# Reading a minibinder's interface with a phage tail protein

The target is a phage tail protein from Oxalobacteraceae, or possibly one domain of it.

Target sequence: MTQKYKVKVSNTVLVPVQGTLADSDGQAQPFKIVLVCERLAAKQLRTAFNTLNVVDIPQFLTPLIKGWREQDLVLEQDGTPAEFCSEALEALFNIAGIPQLVFNTYNAESAAKAKN

Starting minibinder: SEEEEERRRKLRQNLEFFRNMLKGGVKDPGILEIVAEFLDKNGLVPMDIDDVRRKAEEDADAARRFLLEKVEEALRRVQ

Predicted structure:
Amino acid sequence: MTQKYKVKVSNTVLVPVQGTLADSDGQAQPFKIVLVCERLAAKQLRTAFNTLNVVDIPQFLTPLIKGWREQDLVLEQDGTPAEFCSEALEALFNIAGIPQLVFNTYNAESAAKAKN
Amino acid sequence: SEEEEERRRKLRQNLEFFRNMLKGGVKDPGILEIVAEFLDKNGLVPMDIDDVRRKAEEDADAARRFLLEKVEEALRRVQ
């Protein structure tokens, strides 16, 4: 018996993020990421503001991101896409522009689902 | 002073965070209340928090647009 509590699975939002990044030669390289995220509730936002003086996008998003189904920016040494883990997510968010793009996409996807 | 500059920078960063959420369409009444509280608490835009909550429950999209305008007003003031 490993768990005492029910798992609530209805709170997930898929966040498809894609775009381009310049490589070392200045050539635009396409990328694609599908993040599995927890739906934002007021409680999570209030906790973030109670814990932090300034809400930082990576710090805000990290606890909301539970996995990825596709991801081709962070690679293992052998060139294959990295499995989701805290270190890989941190590497993703160290890429300039990525945290902002993820945040914008997350907000849009969360709003679309909440419109009903 | 350097302390005032830092305070303004932090306020601007939080305002930009809220602007991005509201522009993206986020309109949960509890989240809108948090935005209003931030604007009021920091002396940026006076807000009646109970009124904002009621407006958001009645027409969340209208409340979102109202708060977005106020966040943008606040950003202009902390420049």

All structures and effects on binding described here are computer predictions, not measurements.

## Along the first helix

How would binding shift if the binder took on alanine in place of Asn14, serine in place of Asn20 and leucine in place of Met21? It would likely weaken greatly, so the starting design remains the current lead. In that design, Asn14 lies against the target's Phe49 and Val54 and hydrogen-bonds to the backbone of its Asn53 and Val55. Asn20 touches target Phe103, and Met21 reaches target Leu40, Leu45 and Phe103. Alanine cannot make side-chain hydrogen bonds, which is one possible cost, but the variant has no reliable pose to confirm it.

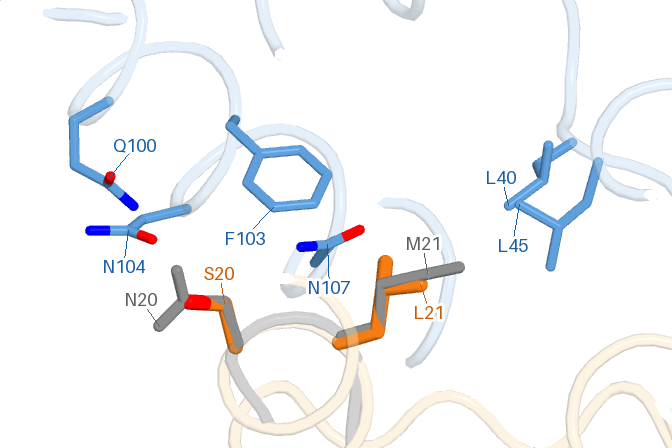
Leu21 and Ser20 overlaid on the earlier pose near target Leu40, Leu45 and Phe103, with old side chains gray, new ones orange and target residues blue. Here and below, any dashes link polar atoms that lie close in one sampled model; the description keeps to bonds found in a majority of the models.

Is the variant with tyrosine in place of Phe17 and leucine in place of Gly24 a stronger binder than the current lead? No, it is predicted to be much weaker and is dropped. Phe17 sits among the target's Leu45, Val55, Phe60 and Phe103, a greasy setting that may suit a hydroxyl poorly. Gly24 only grazes the target around Asn107, where leucine might not fit. The model cannot place this variant confidently, so either change could be responsible.

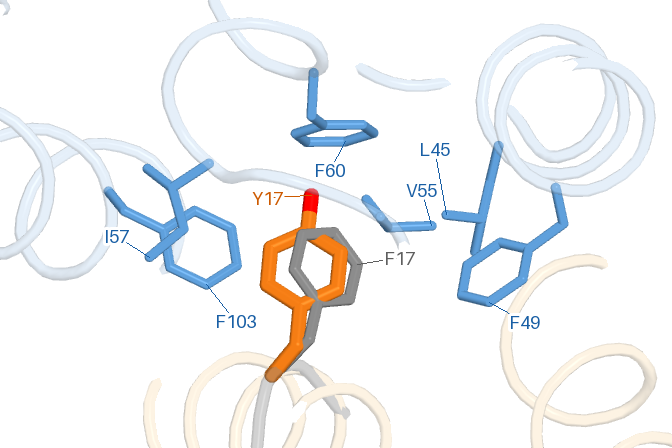
Tyrosine in place of Phe17, overlaid on the earlier pose among target Leu45, Val55, Phe60 and Phe103.

Do glutamate in place of Lys23 and alanine in place of Gly24 strengthen the binder's hold? Yes, predicted binding strengthens, and this becomes the current lead. Position 23 makes no lasting contact with either side chain, while Ala24 now rests against target Asn107. Its methyl group may fill a small gap, and alanine generally steadies a helix better than glycine, though the two changes are not tested separately.

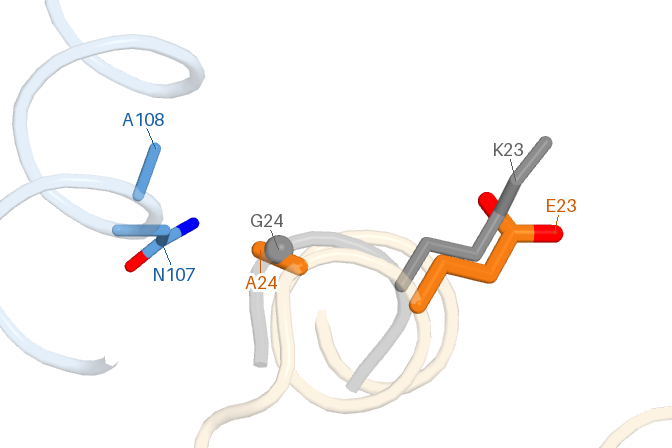
Alanine in place of Gly24 and glutamate in place of Lys23, with target Asn107 and Ala108.

Is binding gained or reduced with glutamine in place of Asn20 and tryptophan in place of Phe38? Gained, by prediction, and both changes carry forward. Gln20 keeps the contact with target Phe103 and adds a hydrogen bond to target Gln100, plausibly because its amide reaches farther. On the binder's second helix, Trp38 meets target Phe49 as phenylalanine did. The new bond is the visible difference, but the larger ring may also contribute.

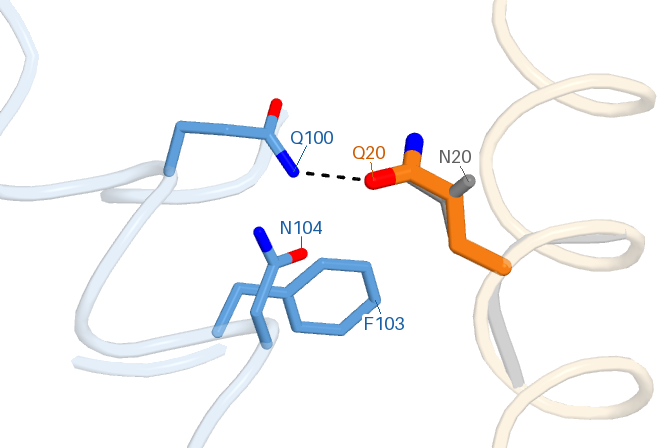
Glutamine in place of Asn20, with target Gln100, Phe103 and Asn104.

## Both helices around the target's Phe49

How would binding shift with glutamate in place of Asn14 and methionine in place of both Asp28 and Ile34? It would likely weaken sharply, and the current lead stands. Asn14 donates a hydrogen bond to the backbone of target Val55, which a charged glutamate cannot do. Ile34 fits against target Ala42, Leu45 and Arg46, while Asp28, in the binder's loop, only brushes that alanine. Losing the bond is a reasonable suspect, but no dependable pose emerges.

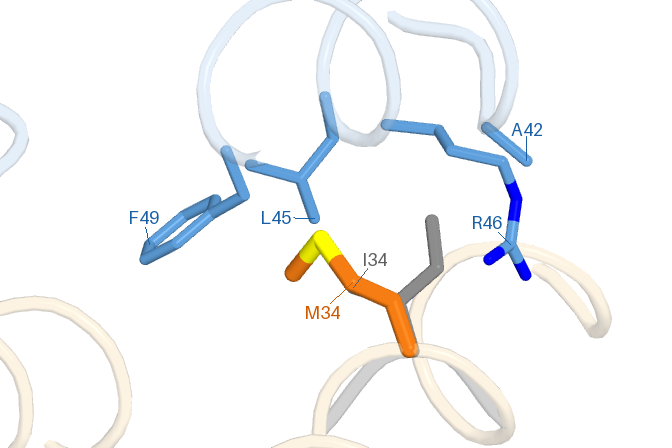
Methionine in place of Ile34, overlaid on the earlier pose beside target Ala42, Leu45, Arg46 and Phe49.

Is the variant with glutamate in place of Lys10, leucine in place of Phe18 and aspartate in place of Lys27 a stronger binder? Yes, it is predicted to be stronger and becomes the current lead. Glu10 still touches target Val54, and Leu18 still touches target Phe49. Asp27 has no steady partner, where lysine skimmed target Lys115, and the binder's Phe17 trades target Leu45 for Ile57. Removing positive charge near a target lysine may help, but the contacts do not clearly explain the gain.

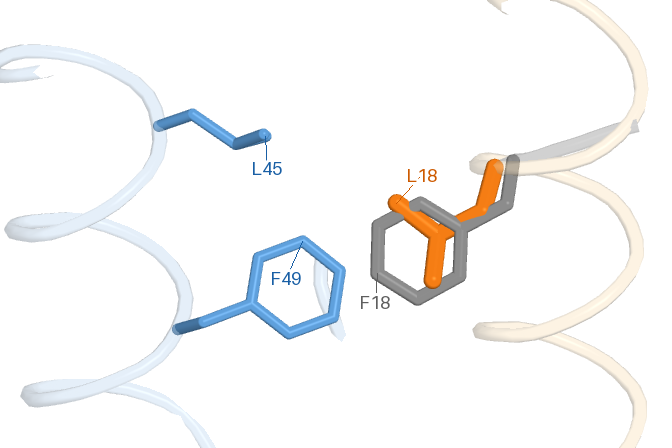
Leucine in place of Phe18, with target Leu45 and Phe49.

Does the hold strengthen with tryptophan in place of Phe17 and tyrosine in place of Glu10, Glu37 and Trp38? No, modelled binding gets far weaker, with no trustworthy pose, and none of these changes is kept. Tryptophan may be too bulky for the pocket that the target's Phe49, Val55, Ile57, Phe60 and Phe103 form around Phe17. Tyr37 also cannot keep glutamate's salt bridge to target Arg46. The other changes alter the side chains facing target Val54 and Phe49, so the cause stays open.

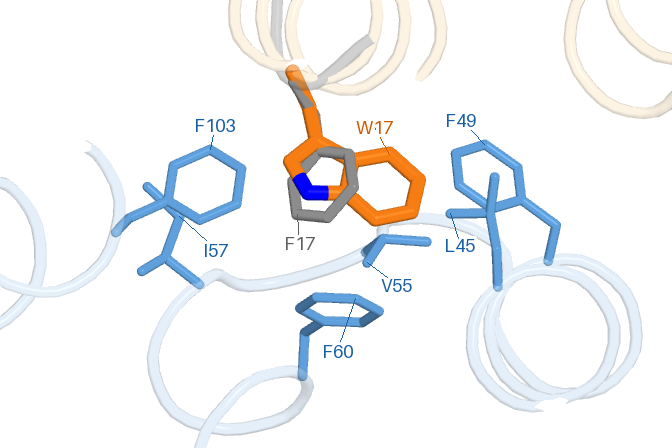
Tryptophan in place of Phe17, overlaid on the earlier pose among target Phe49, Val55, Ile57, Phe60 and Phe103.

## The loop and the central pocket

Is binding gained or reduced with lysine in place of Gln13, tyrosine in place of Val26, glutamine in place of Pro29 and tyrosine in place of Trp38? The prediction is a gain, and this step supplies the new current lead. Where Val26 packed only against target Leu40, Tyr26 also covers target Asn107, Ser110 and Ala111, hydrogen-bonding to the asparagine and serine. Lys13 and Tyr38 keep their predecessors' contacts with target Val54 and Phe49, and position 29 still has no steady partner. The binder's Met21 loses target Leu40 and Phe103, and its Ile31 loses target Ala41. The broad reach of Tyr26 is the likeliest benefit, though it is not isolated.

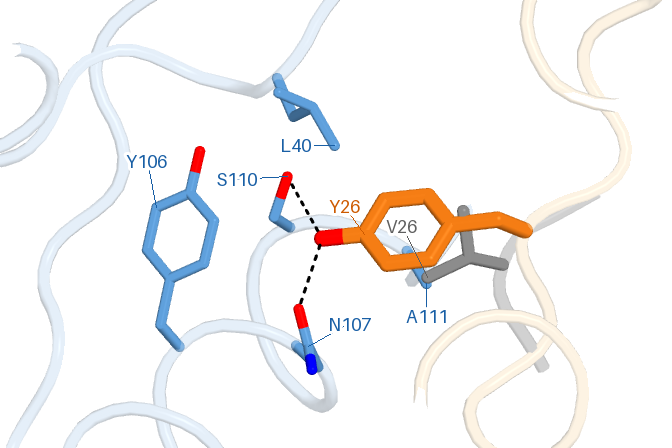
Tyrosine in place of Val26, with target Leu40, Asn107, Ser110 and Ala111.

How would binding shift with glutamine in place of Met21 and asparagine in place of Asp27? It would likely weaken greatly, so neither change stays. In the current lead, Met21 lies against target Leu45, and Asp27 now forms a salt bridge with target Lys113. These changes put a polar amide at a greasy contact and remove the bridging charge. Either could matter, and the variant's pose is too uncertain to say which.

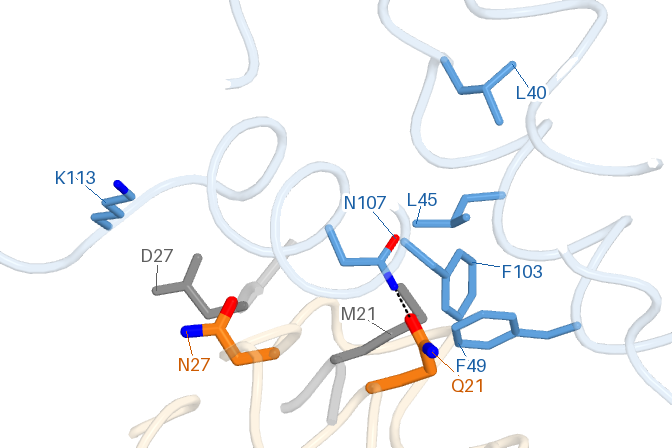
Glutamine in place of Met21 and asparagine in place of Asp27, with target residues including Leu45 and Lys113.

Is the variant with leucine in place of Asn14, tyrosine in place of Phe17 and isoleucine in place of Tyr26 a stronger binder? No, it is computed to be far weaker and is set aside. Leu14 still touches target Phe49 but loses the backbone hydrogen bonds. Tyr17 bonds to the backbone of target Val55 and Ile57, yet gives up the rings of target Phe49 and Phe60. Ile26 loses target Leu40 and tyrosine's hydrogen bonds, while the binder's Ile34 picks up target Phe49. The new contacts apparently cannot make up for those lost.

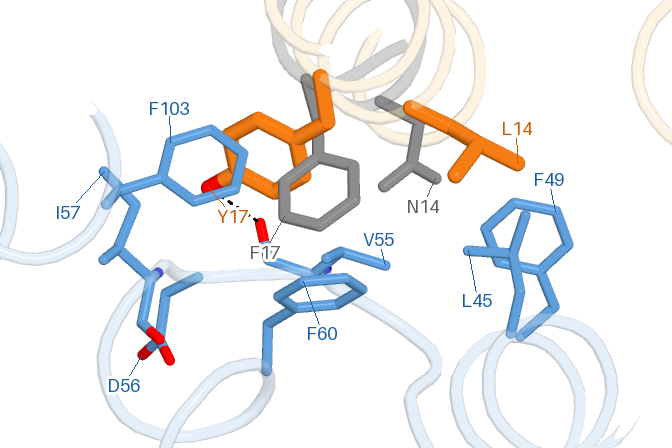
Tyrosine in place of Phe17 and leucine in place of Asn14, with target Phe49, Val55, Ile57 and Phe60.

Do lysine in place of Leu18 and phenylalanine in place of Gln20 strengthen the hold? No, predicted binding falls steeply, and the current lead is unchanged. Lysine brings a charge to where leucine met target Phe49. Phenylalanine cannot reproduce glutamine's hydrogen bond to target Gln100 and might crowd target Phe103. These are inferences from the lead, since the variant finds no convincing pose.

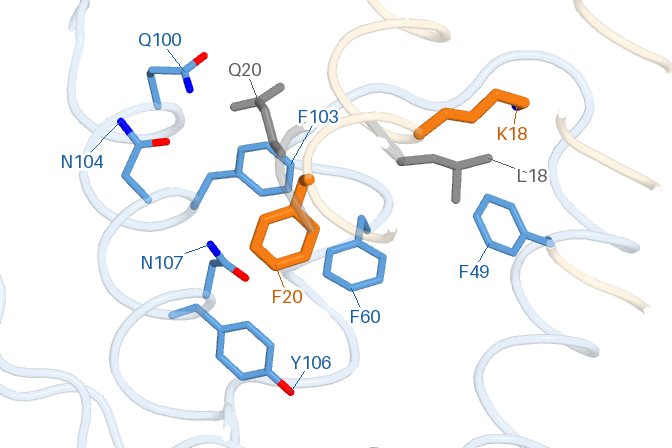
Phenylalanine in place of Gln20 and lysine in place of Leu18, overlaid on the earlier pose near target Phe49, Gln100 and Phe103.

Is binding gained or reduced with methionine in place of Phe17 and tyrosine in place of Ile34? Greatly reduced in the model, and the pair is discarded. Methionine is hydrophobic but lacks the flat ring that sits among the target's phenylalanines. Tyrosine may be too large for the spot beside target Ala42, Leu45 and Arg46. Without a credible pose, the two effects cannot be told apart.

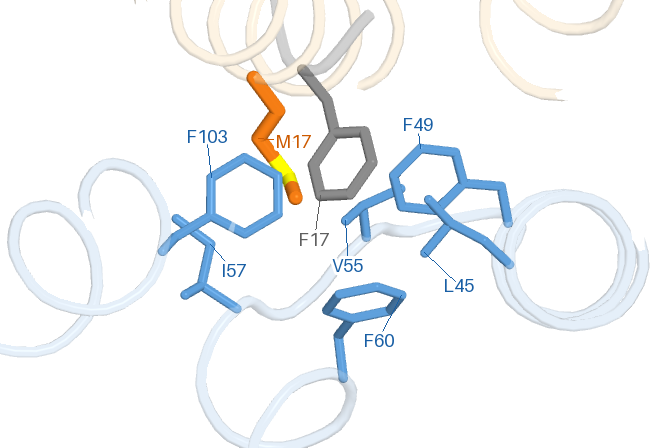
Methionine in place of Phe17, overlaid on the earlier pose among target Phe49, Val55, Phe60 and Phe103.

## The loop and the second helix

How would binding shift with histidine in place of Tyr26 and arginine in place of Tyr38? It would likely weaken sharply, and the current lead stays. Histidine offers a smaller ring to the patch around target Asn107 and Ser110. Arginine replaces the aromatic partner of target Phe49 with a positive charge, on a surface that also carries target Arg46. Repulsion is conceivable, but no reliable pose shows it.

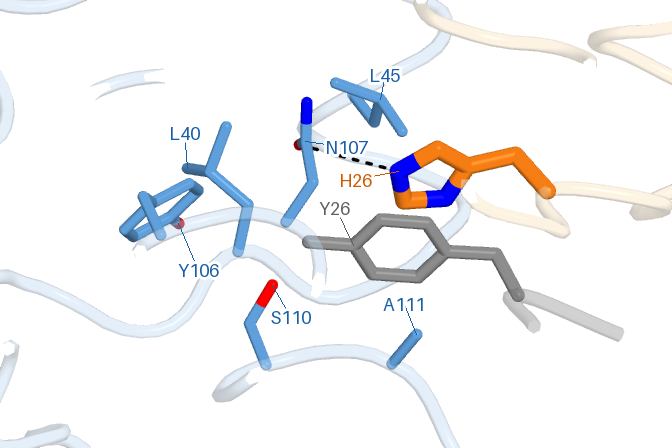
Histidine in place of Tyr26, overlaid on the earlier pose near target Leu40, Asn107 and Ser110.

Is the variant with leucine in place of Gln20, asparagine in place of Asp28, alanine in place of Ile34 and phenylalanine in place of Tyr38 a stronger binder? No, it is predicted to be weaker and is not kept. Leu20 touches target Phe103 but loses the bond to target Gln100. Neither Ala34 nor Asn28 reaches target Ala42, and the binder's Ile31 slips off target Leu45. Phe38 keeps target Phe49, so the lost bond and thinner packing seem the likelier costs.

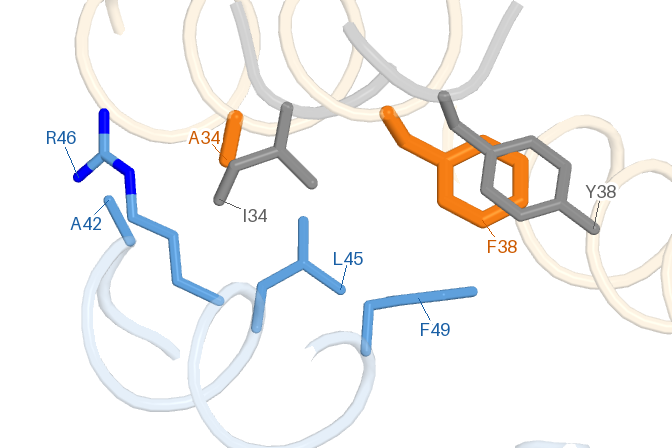
Alanine in place of Ile34 and phenylalanine in place of Tyr38, with target Ala42, Leu45, Arg46 and Phe49.

Do phenylalanine in place of Tyr26 and threonine in place of Ile34 strengthen the hold? No, predicted binding stays roughly where it was, and the current lead is retained. Phe26 covers target Asn107, Ser110 and Ala111 but loses target Leu40 and the hydrogen bonds. Thr34 keeps only target Leu45. The contacts do not explain why so little is lost, but the result suggests that neither tyrosine's hydroxyl nor isoleucine's full reach is essential.

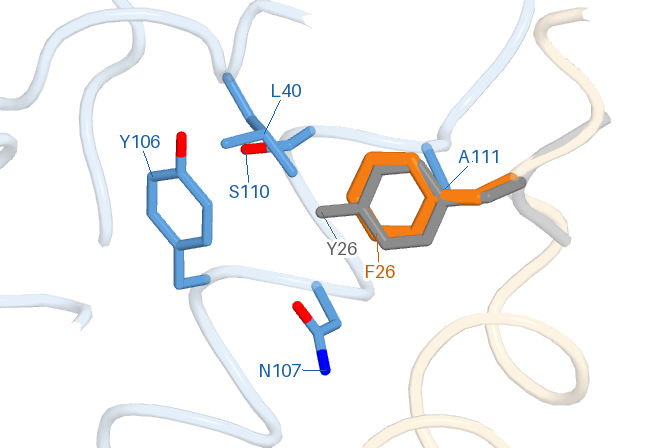
Phenylalanine in place of Tyr26, with target Leu40, Asn107, Ser110 and Ala111.

Is binding gained or reduced with histidine in place of Tyr26 and asparagine in place of Tyr38? Reduced, by prediction, so neither carries forward. His26 keeps tyrosine's packing partners and the bond to target Asn107, but not the bond to target Ser110. Asn38 still touches target Phe49, presumably covering it less well than a ring. The earlier His26 variant differs only in having Arg38 and fares far worse against the same lead, so arginine appears less suitable there than asparagine.

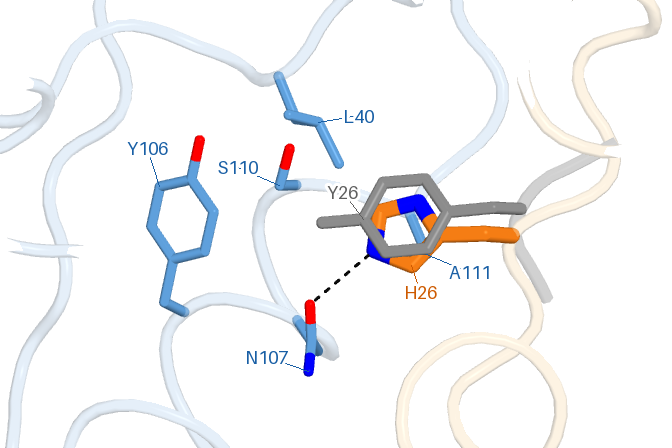
Histidine in place of Tyr26, with target Leu40, Asn107, Ser110 and Ala111.

How would binding shift with alanine in place of Ile31 and leucine in place of Ile34? It would likely weaken greatly, and the current lead stands. Ile31 nestles against target Leu40, Ala42 and Leu45, whereas alanine merely grazes the last two. Leu34 exchanges target Ala42 for Phe49, and the binder's Tyr26 loses its hydrogen bonds. Since the Phe26 variant manages without those bonds, the hollow left at position 31 is a more plausible cause, though Leu34 may share responsibility.

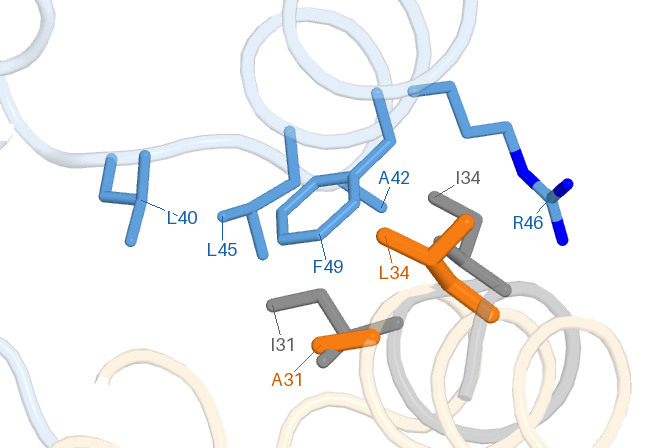
Leucine in place of Ile34 and alanine in place of Ile31, with target Leu40, Ala42, Leu45, Arg46 and Phe49.

## The whole interface

The best design overall comes from the step that introduces Lys13, Tyr26, Gln29 and Tyr38. It also carries Glu10, Leu18, Gln20, Glu23, Ala24 and Asp27. It is predicted to bind far better than the starting design, with a confidently modelled interface.

Final minibinder: SEEEEERRRELRKNLEFLRQMLEAGYDDQGILEIVAEYLDKNGLVPMDIDDVRRKAEEDADAARRFLLEKVEEALRRVQ

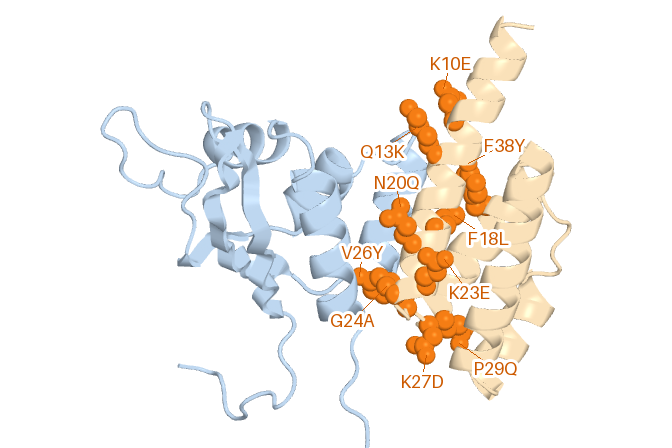
The final complex, with the target pale blue, the binder pale orange and side chains that differ from the start as orange spheres.

The predictions favor a hydrophobic center on the binder: phenylalanine at 17 among target Phe49, Val55, Phe60 and Phe103, with methionine at 21 and isoleucine at 31 against target Leu45. Leucine at 18 and an aromatic ring at 38 suit target Phe49. Position 34 keeps isoleucine, though threonine appears tolerable alongside Phe26.

Around that center, they favor a small alanine at 24 and tyrosine or phenylalanine at 26 by target Asn107. Polar side chains have specific partners: the binder's Asn14 with the backbone of target Asn53 and Val55, Gln20 with target Gln100, Asp27 with target Lys113, and Glu37 with target Arg46.

Because every step combines changes, the warnings are inferences. The predictions argue against replacing the binder's Asn14 or Phe17, shrinking Ile31, making position 21 polar, or putting positive charge at 18 or 38, where the binder meets target Phe49.